Designing a minibinder against the Leeuwenhoekiella nucleoid-associated protein DSM04_102341

This site on DSM04_102341 asks a binder to cover a largely nonpolar surface spread over helices and a loop. Methionines, alanines, prolines and leucines lie among exposed backbone groups and several lysines, so both shape and charge have to be accommodated.

The target sequence is: MFGDMMGMMGKIKEAQQKAEDTKNRLETVYIDEKSSDDLLNITVSVAGAIKKIDIKDELLEDKEQLEDYLILTLNKALSRAKASYDQELAALAKEGMPDIPGLDMFK

The starting minibinder, 70 residues long, is: SMTPLEQLEALLAMYEREYEQAEEDGDEEAAEEARELVESTEYGIVYFKAHVKLLSGEITLEEFMEEIEN

Predicted starting complex, target first:
């Protein structure tokens, strides 16, 4: 009983440390997302920070168009970043799971 | 490829189908074995979901322990 609890707490602590390390590493992993006409380029980190917004002069001529481009391109970039971040955490969460009969057949 | 949660849910569906078949067949031993596999897999899903929330910082360790208690 006591050994099981200490072993489980140790594995959880290791996973939390790995998750922290992963978050820090992902602050420097980048995703670029462009509008289809290349007038807007957005760079975000996988950790979810917006790093760069590159707007071509042509897009500056129409405020509503720029706003629409920003909404579309930012949401797509942040969605890709979140999917990648969630995938990394899911892998860590799986490492700490109890054995489930049959789970390895999905490999 | 399947995410870890998708793998667990597919496994659960497979064991639930085995349980249903064993019940239809009147095979009490197979039904009990399948039921145990369903319960084990259901717990694995609860654990995995709670663990993701803990690692993302959504819940505390105390909240995690409460979620996996059952």
């Amino acid at each position: 009983m006591f050994g099981d609890m200490m072993g489980m707490m140790g594995k959880i602590k290791e996973a939390q440390q790995k998750a922290e390390d992963t978050k820090n590493r992902l602050e420097t992993v980048y995703i670029d997302e462009k509008s289809s006409d290349d007038l807007l380029n957005i760079t975000v980190s996988v950790a979810g920070a917006i790093k760069k917004i590159d707007i071509k002069d042509e897009l500056l001529e129409d405020k509503e168009q720029l706003e629409d481009y920003l909404i579309l391109t930012l949401n797509k970039a942040l969605s890709r970043a979140k999917a990648s971040y969630d995938q990394e955490l899911a892998a860590l969460a799986k490492e700490g799971m109890p054995d489930i009969p049959g789970l390895d057949m999905f490999k | 490829s399947m995410t870890p949660l998708e793998q667990l849910e597919a496994l659960l569906a497979m064991y639930e189908r085995e349980y249903e078949q064993a019940e239809e067949d009147g095979d009490e031993e197979a039904a009990e074995e399948a039921r145990e596999l369903v319960e084990s897999t259901e717990y694995g899903i609860v654990y995995f979901k709670a663990h993701v929330k803990l690692l993302s910082g959504e819940i505390t360790l105390e909240e995690f322990m409460e979620e996996i208690e059952n």

Every structure here is predicted, and each binding outcome is computed from the modelled interface rather than measured.

At the start, binder helix 1 lies along the target's C-terminal stretch, from A90 to F106. Helix 2 meets target A90 to P101 and reaches across to A15, Q16 and A19, while helix 3 covers target M8, M9 and I12. Each step makes one or more swaps in the template, the best binder so far, and is compared with it.

Step 1. G44N is predicted to weaken binding. The helix 2 glycine only grazes target M97 and I100. Asparagine rests against target P98 and I100, but binder Q7 and Y47 lose their hydrogen bonds to the target. A polar amide may sit poorly beside this nonpolar loop, and the swap is dropped.

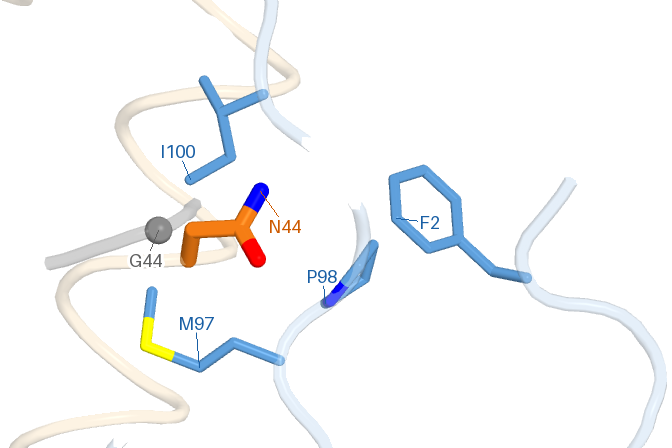
G44N is shown with the old residue in gray, the new side chain in orange and target F2, M97, P98 and I100 in blue. These views use one predicted model apiece and draw its polar contacts as dashes; only those that persist from model to model count as bonds in the text.

Step 2. Y15Q, G44S and L54F together score far below the template. Binder Y15 normally hydrogen-bonds to the backbone of target P101, and L54 leans on target Q16. The variant cannot be placed reliably on the target, so its contacts cannot show which swap is responsible.

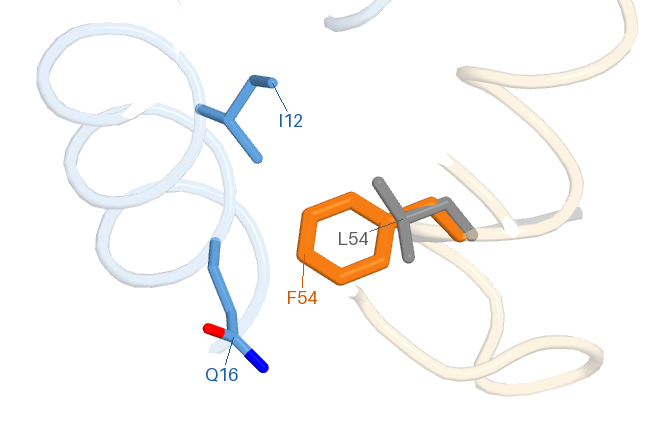
L54F is shown beside target I12 and Q16.

Step 3. Y47V, F48V and V52R underperform badly in silico. The template's two rings cover target A90, A93, K94, M97 and P98, with binder V52 at the margin. No dependable binding mode emerges. Shrinking both rings while adding a charge nearby plausibly undermines this nonpolar patch.

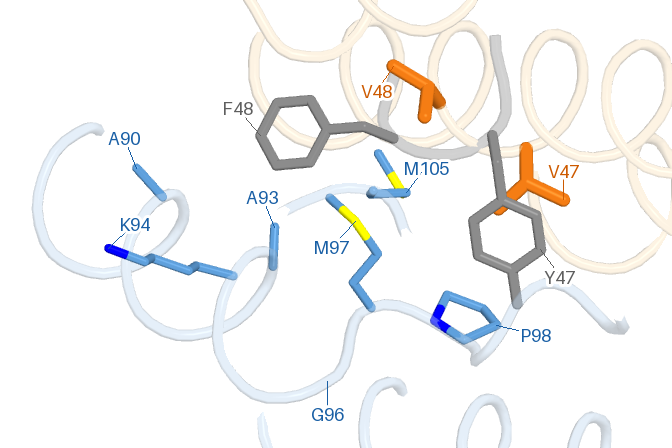
Y47V and F48V are shown with target A90, A93, K94, G96, M97 and P98.

Step 4. With L11Y, G44Y and L55Y, predicted affinity is much lower. In the template, L11 nestles against target G102, L103 and F106, and L55 fits among target A15, Q16, A19, L92 and A93. The tyrosines may be too bulky, though the variant's placement is too uncertain to tell.

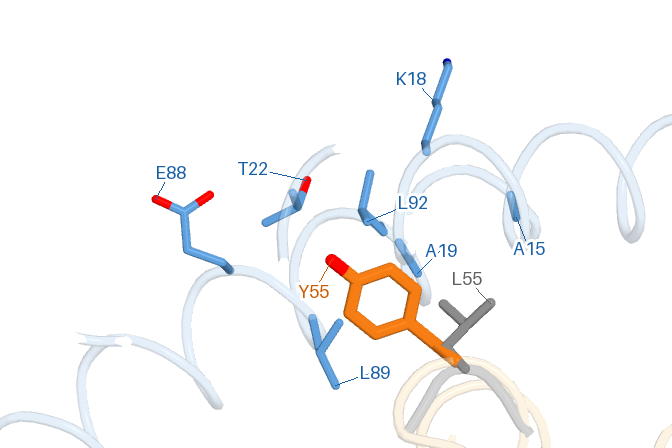
L55Y is overlaid on the template's pose near target A15, K18, A19, L89 and L92.

Step 5. Y47F is predicted to strengthen binding and is carried forward. Removing the hydroxyl costs a hydrogen bond to the backbone of target G96, but the ring keeps target M97 and P98 and also reaches M8 and I12. Binder H51 gains a hydrogen bond to the backbone of target E95. Broader nonpolar packing appears to outweigh what is lost.

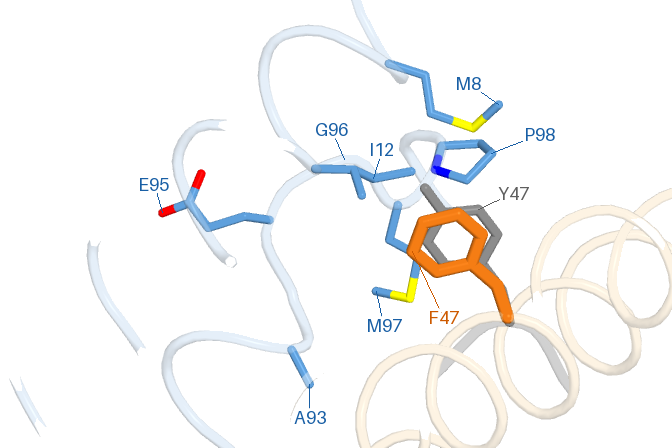
Y47F is shown among target M8, I12, G96, M97 and P98.

Step 6. T41R, H51Y and L55Q score far below the new template. They replace a light contact with target I100, the histidine's backbone hydrogen bonds to target A93 and E95, and the leucine wedged between the target helices. No reliable complex is predicted. A polar glutamine in the leucine's niche is one possible cause.

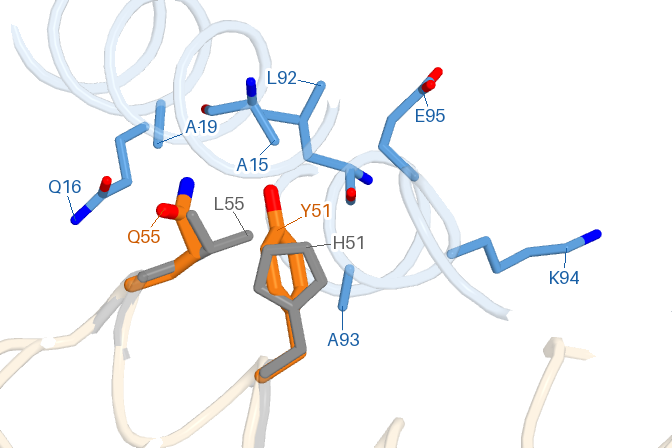
H51Y and L55Q are overlaid on the template's pose near target A15, A19, L92, A93 and E95.

Step 7. M2L leaves predicted affinity about the same. Either side chain in this N-terminal loop merely brushes target F106, which may explain the indifference. Binder Q7 picks up a hydrogen bond to that residue's backbone without evident benefit, and the template keeps methionine.

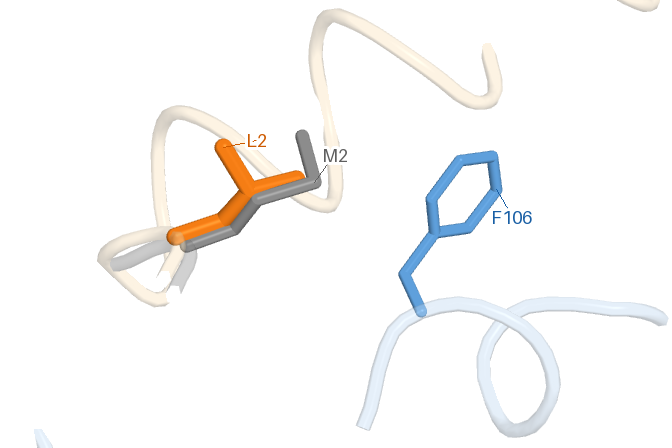
M2L is shown next to target F106.

Step 8. S56K scores roughly level with the template and is not kept. The helix 2 serine hardly reaches target K23 and L89. Lysine forms a salt bridge with target D86 but also approaches target K82, so attraction and repulsion may cancel.

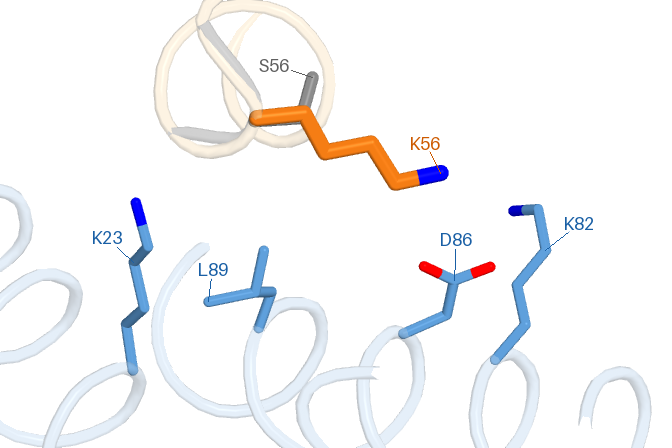
S56K is shown with target K23, K82, D86 and L89.

Step 9. F48H, H51L and S56A outperform the template in silico, and all are adopted. Binder H48 keeps target A90 and A93 and exchanges K94 for M97. Binder L51 gives up the backbone hydrogen bonds and lies against target A93 and G96, while A56 stays peripheral. Binder Q7 regains a hydrogen bond to target K94 that was lost in step 5. Leucine may suit this alanine and glycine surface, but no swap can be credited alone.

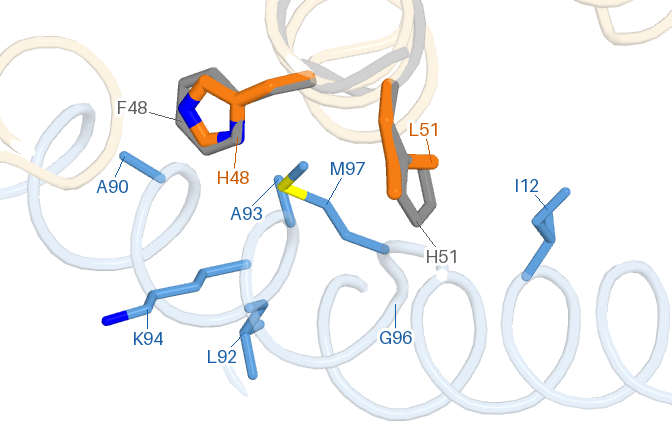
H51L and F48H are shown with target A90, A93, K94, G96 and M97.

Step 10. P4L, L11A and G44L are predicted to weaken binding greatly. Binder L44 gains packing against target M97, P98 and I100. However, L4 loses the proline's contact with target A90, and A11 no longer holds target G102, L103 or F106. Losses along helix 1 may overwhelm any benefit at position 44.

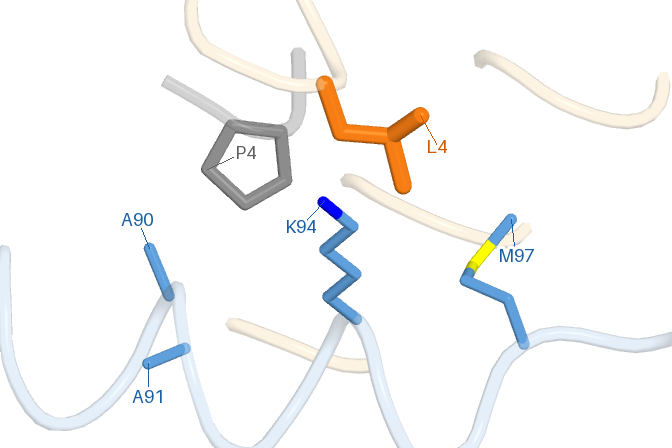
P4L is shown near target A90, A91, K94 and M97.

Step 11. L11S, L51F and L55I give much lower predicted affinity. The binder shifts, and although F51 touches more of the target than leucine does, S11 makes no lasting contact and I55 retains only target A15 and A93. Extra contact at one position apparently cannot compensate for loosening the other two.

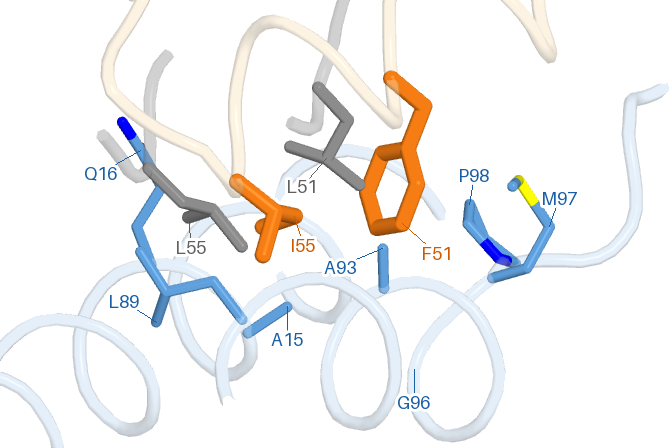
L55I and L51F are shown with target A15, Q16, A93, G96, M97 and P98.

Step 12. G44V, H48F and F64M score above the template and are carried forward. Valine settles against target M97, P98 and I100, where glycine offered little. The restored F48 spans target A90, A93, K94 and M97, and M64 on helix 3 keeps the contact with target I12. Binder L11 and T41 also close onto target I100. Fuller burial of the loop is a likely explanation, though the swaps are not tested separately.

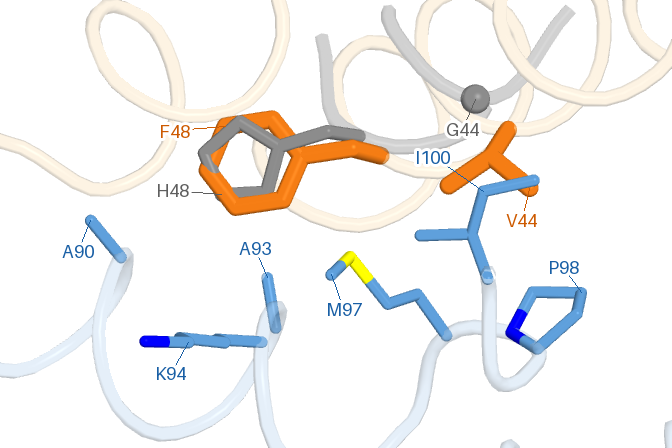
H48F and G44V are shown with target A90, A93, K94, M97, P98 and I100.

Step 13. P4R underperforms by a wide margin in silico. Proline, at the start of helix 1, rests on target A90 and K94. Arginine reaches target M97 and L103 but brings its positive charge close to K94, which loses its hydrogen bond with binder Q7. Repulsion probably contributes, as may the loss of proline's compact shape.

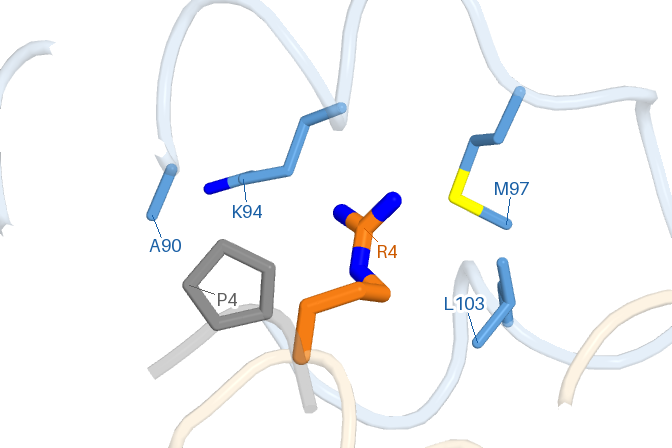
P4R is shown beside target A90, K94, M97 and L103.

Step 14. L8K, A10G and L11I score far below the template. Binder K8 leaves target M97 and L103 for F106, G10 drops out of the interface, and I11 meets target M105 and F106 while losing I100, G102 and L103. Helix 1 seems to lose its nonpolar fit, and glycine may also destabilize it.

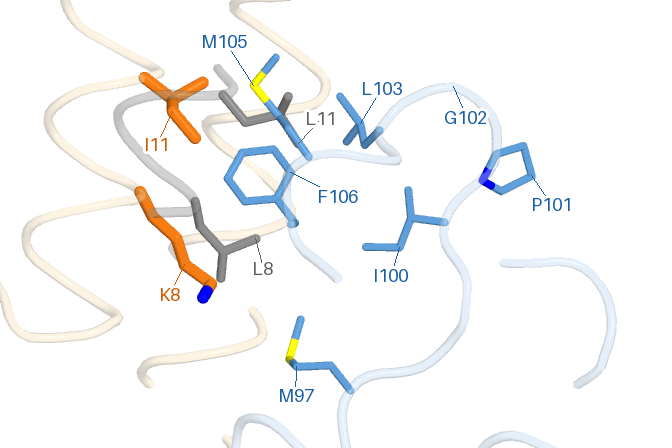
L11I and L8K are shown with target M97, I100, G102, L103, M105 and F106.

Step 15. With Q7R, F48N and A56S, predicted affinity is far lower. Binder R7 gains a salt bridge to target D104 and backbone hydrogen bonds to target L103 and F106, but its charge sits near target K94, the glutamine's former partner. Binder N48 retains only target M97, and S56 remains marginal. The new polar contacts apparently do not offset the repulsion and the missing ring.

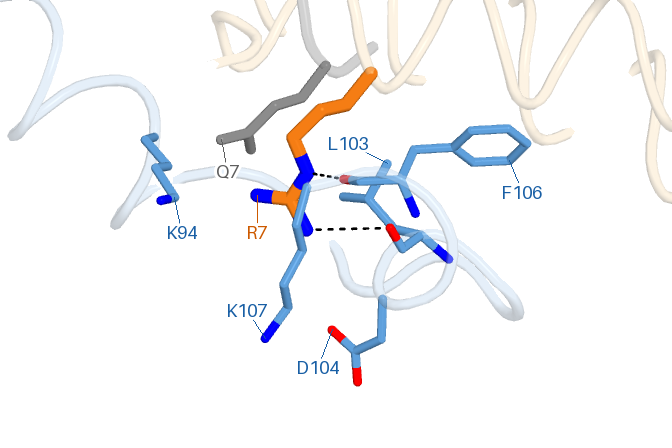
Q7R is shown with target K94, L103, D104, F106 and K107.

Step 16. L8W, M14R and L55V are predicted to weaken binding sharply, so the template stands. Tryptophan meets target M97 and L103 just as leucine does, while R14 loses the methionine's hold on target M105 and F106. The shorter V55 gains target L89 but loses Q16, L92 and A93. Reduced packing at both ends of the interface may be responsible.

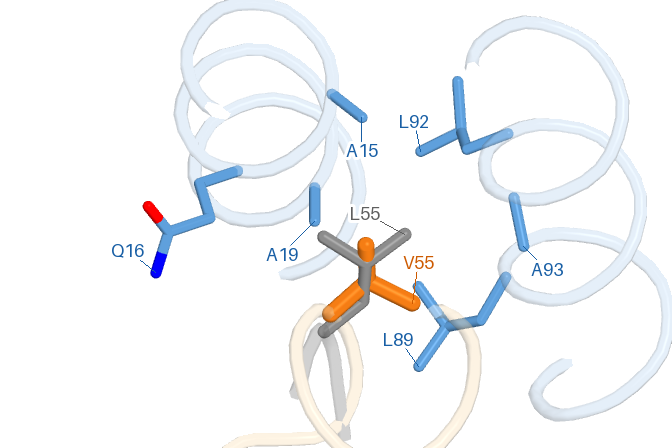
L55V is shown among target A15, Q16, A19, L89, L92 and A93.

The best design overall comes from step 12 and differs from the start by G44V, Y47F, H51L, S56A and F64M. It scores far above the starting binder, and its interface is predicted with confidence.

Its sequence is: SMTPLEQLEALLAMYEREYEQAEEDGDEEAAEEARELVESTEYVIVFFKALVKLLAGEITLEEMMEEIEN

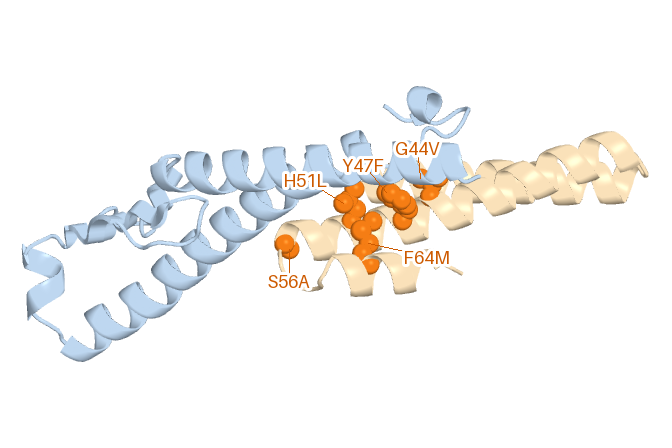
The final complex is shown with the target in pale blue, the binder in pale orange and the side chains that differ from the start as orange spheres.

For this target, the predictions favor a continuous nonpolar face with side chains sized to their niches. On binder helix 2, that means valine at 44 against the target's M97 to I100 loop, phenylalanine at 47 linking that loop to target M8 and I12, a ring at 48, and leucines at 51 and 55. On helix 1, they favor proline at 4 and neutral glutamine at 7 beside target K94, with L8, L11 and M14 covering the target's nonpolar tail. Helix 3 supplies nonpolar cover for the target's N-terminal helix, while binder positions 2 and 56 appear tolerant.

The predictions disfavor positive charge near target K94, asparagine at binder position 44, and small replacements for the rings at 47 and 48. Every variant that replaces binder L11 or L55 also fares much worse, although always alongside other swaps, so keeping both leucines is the safer choice.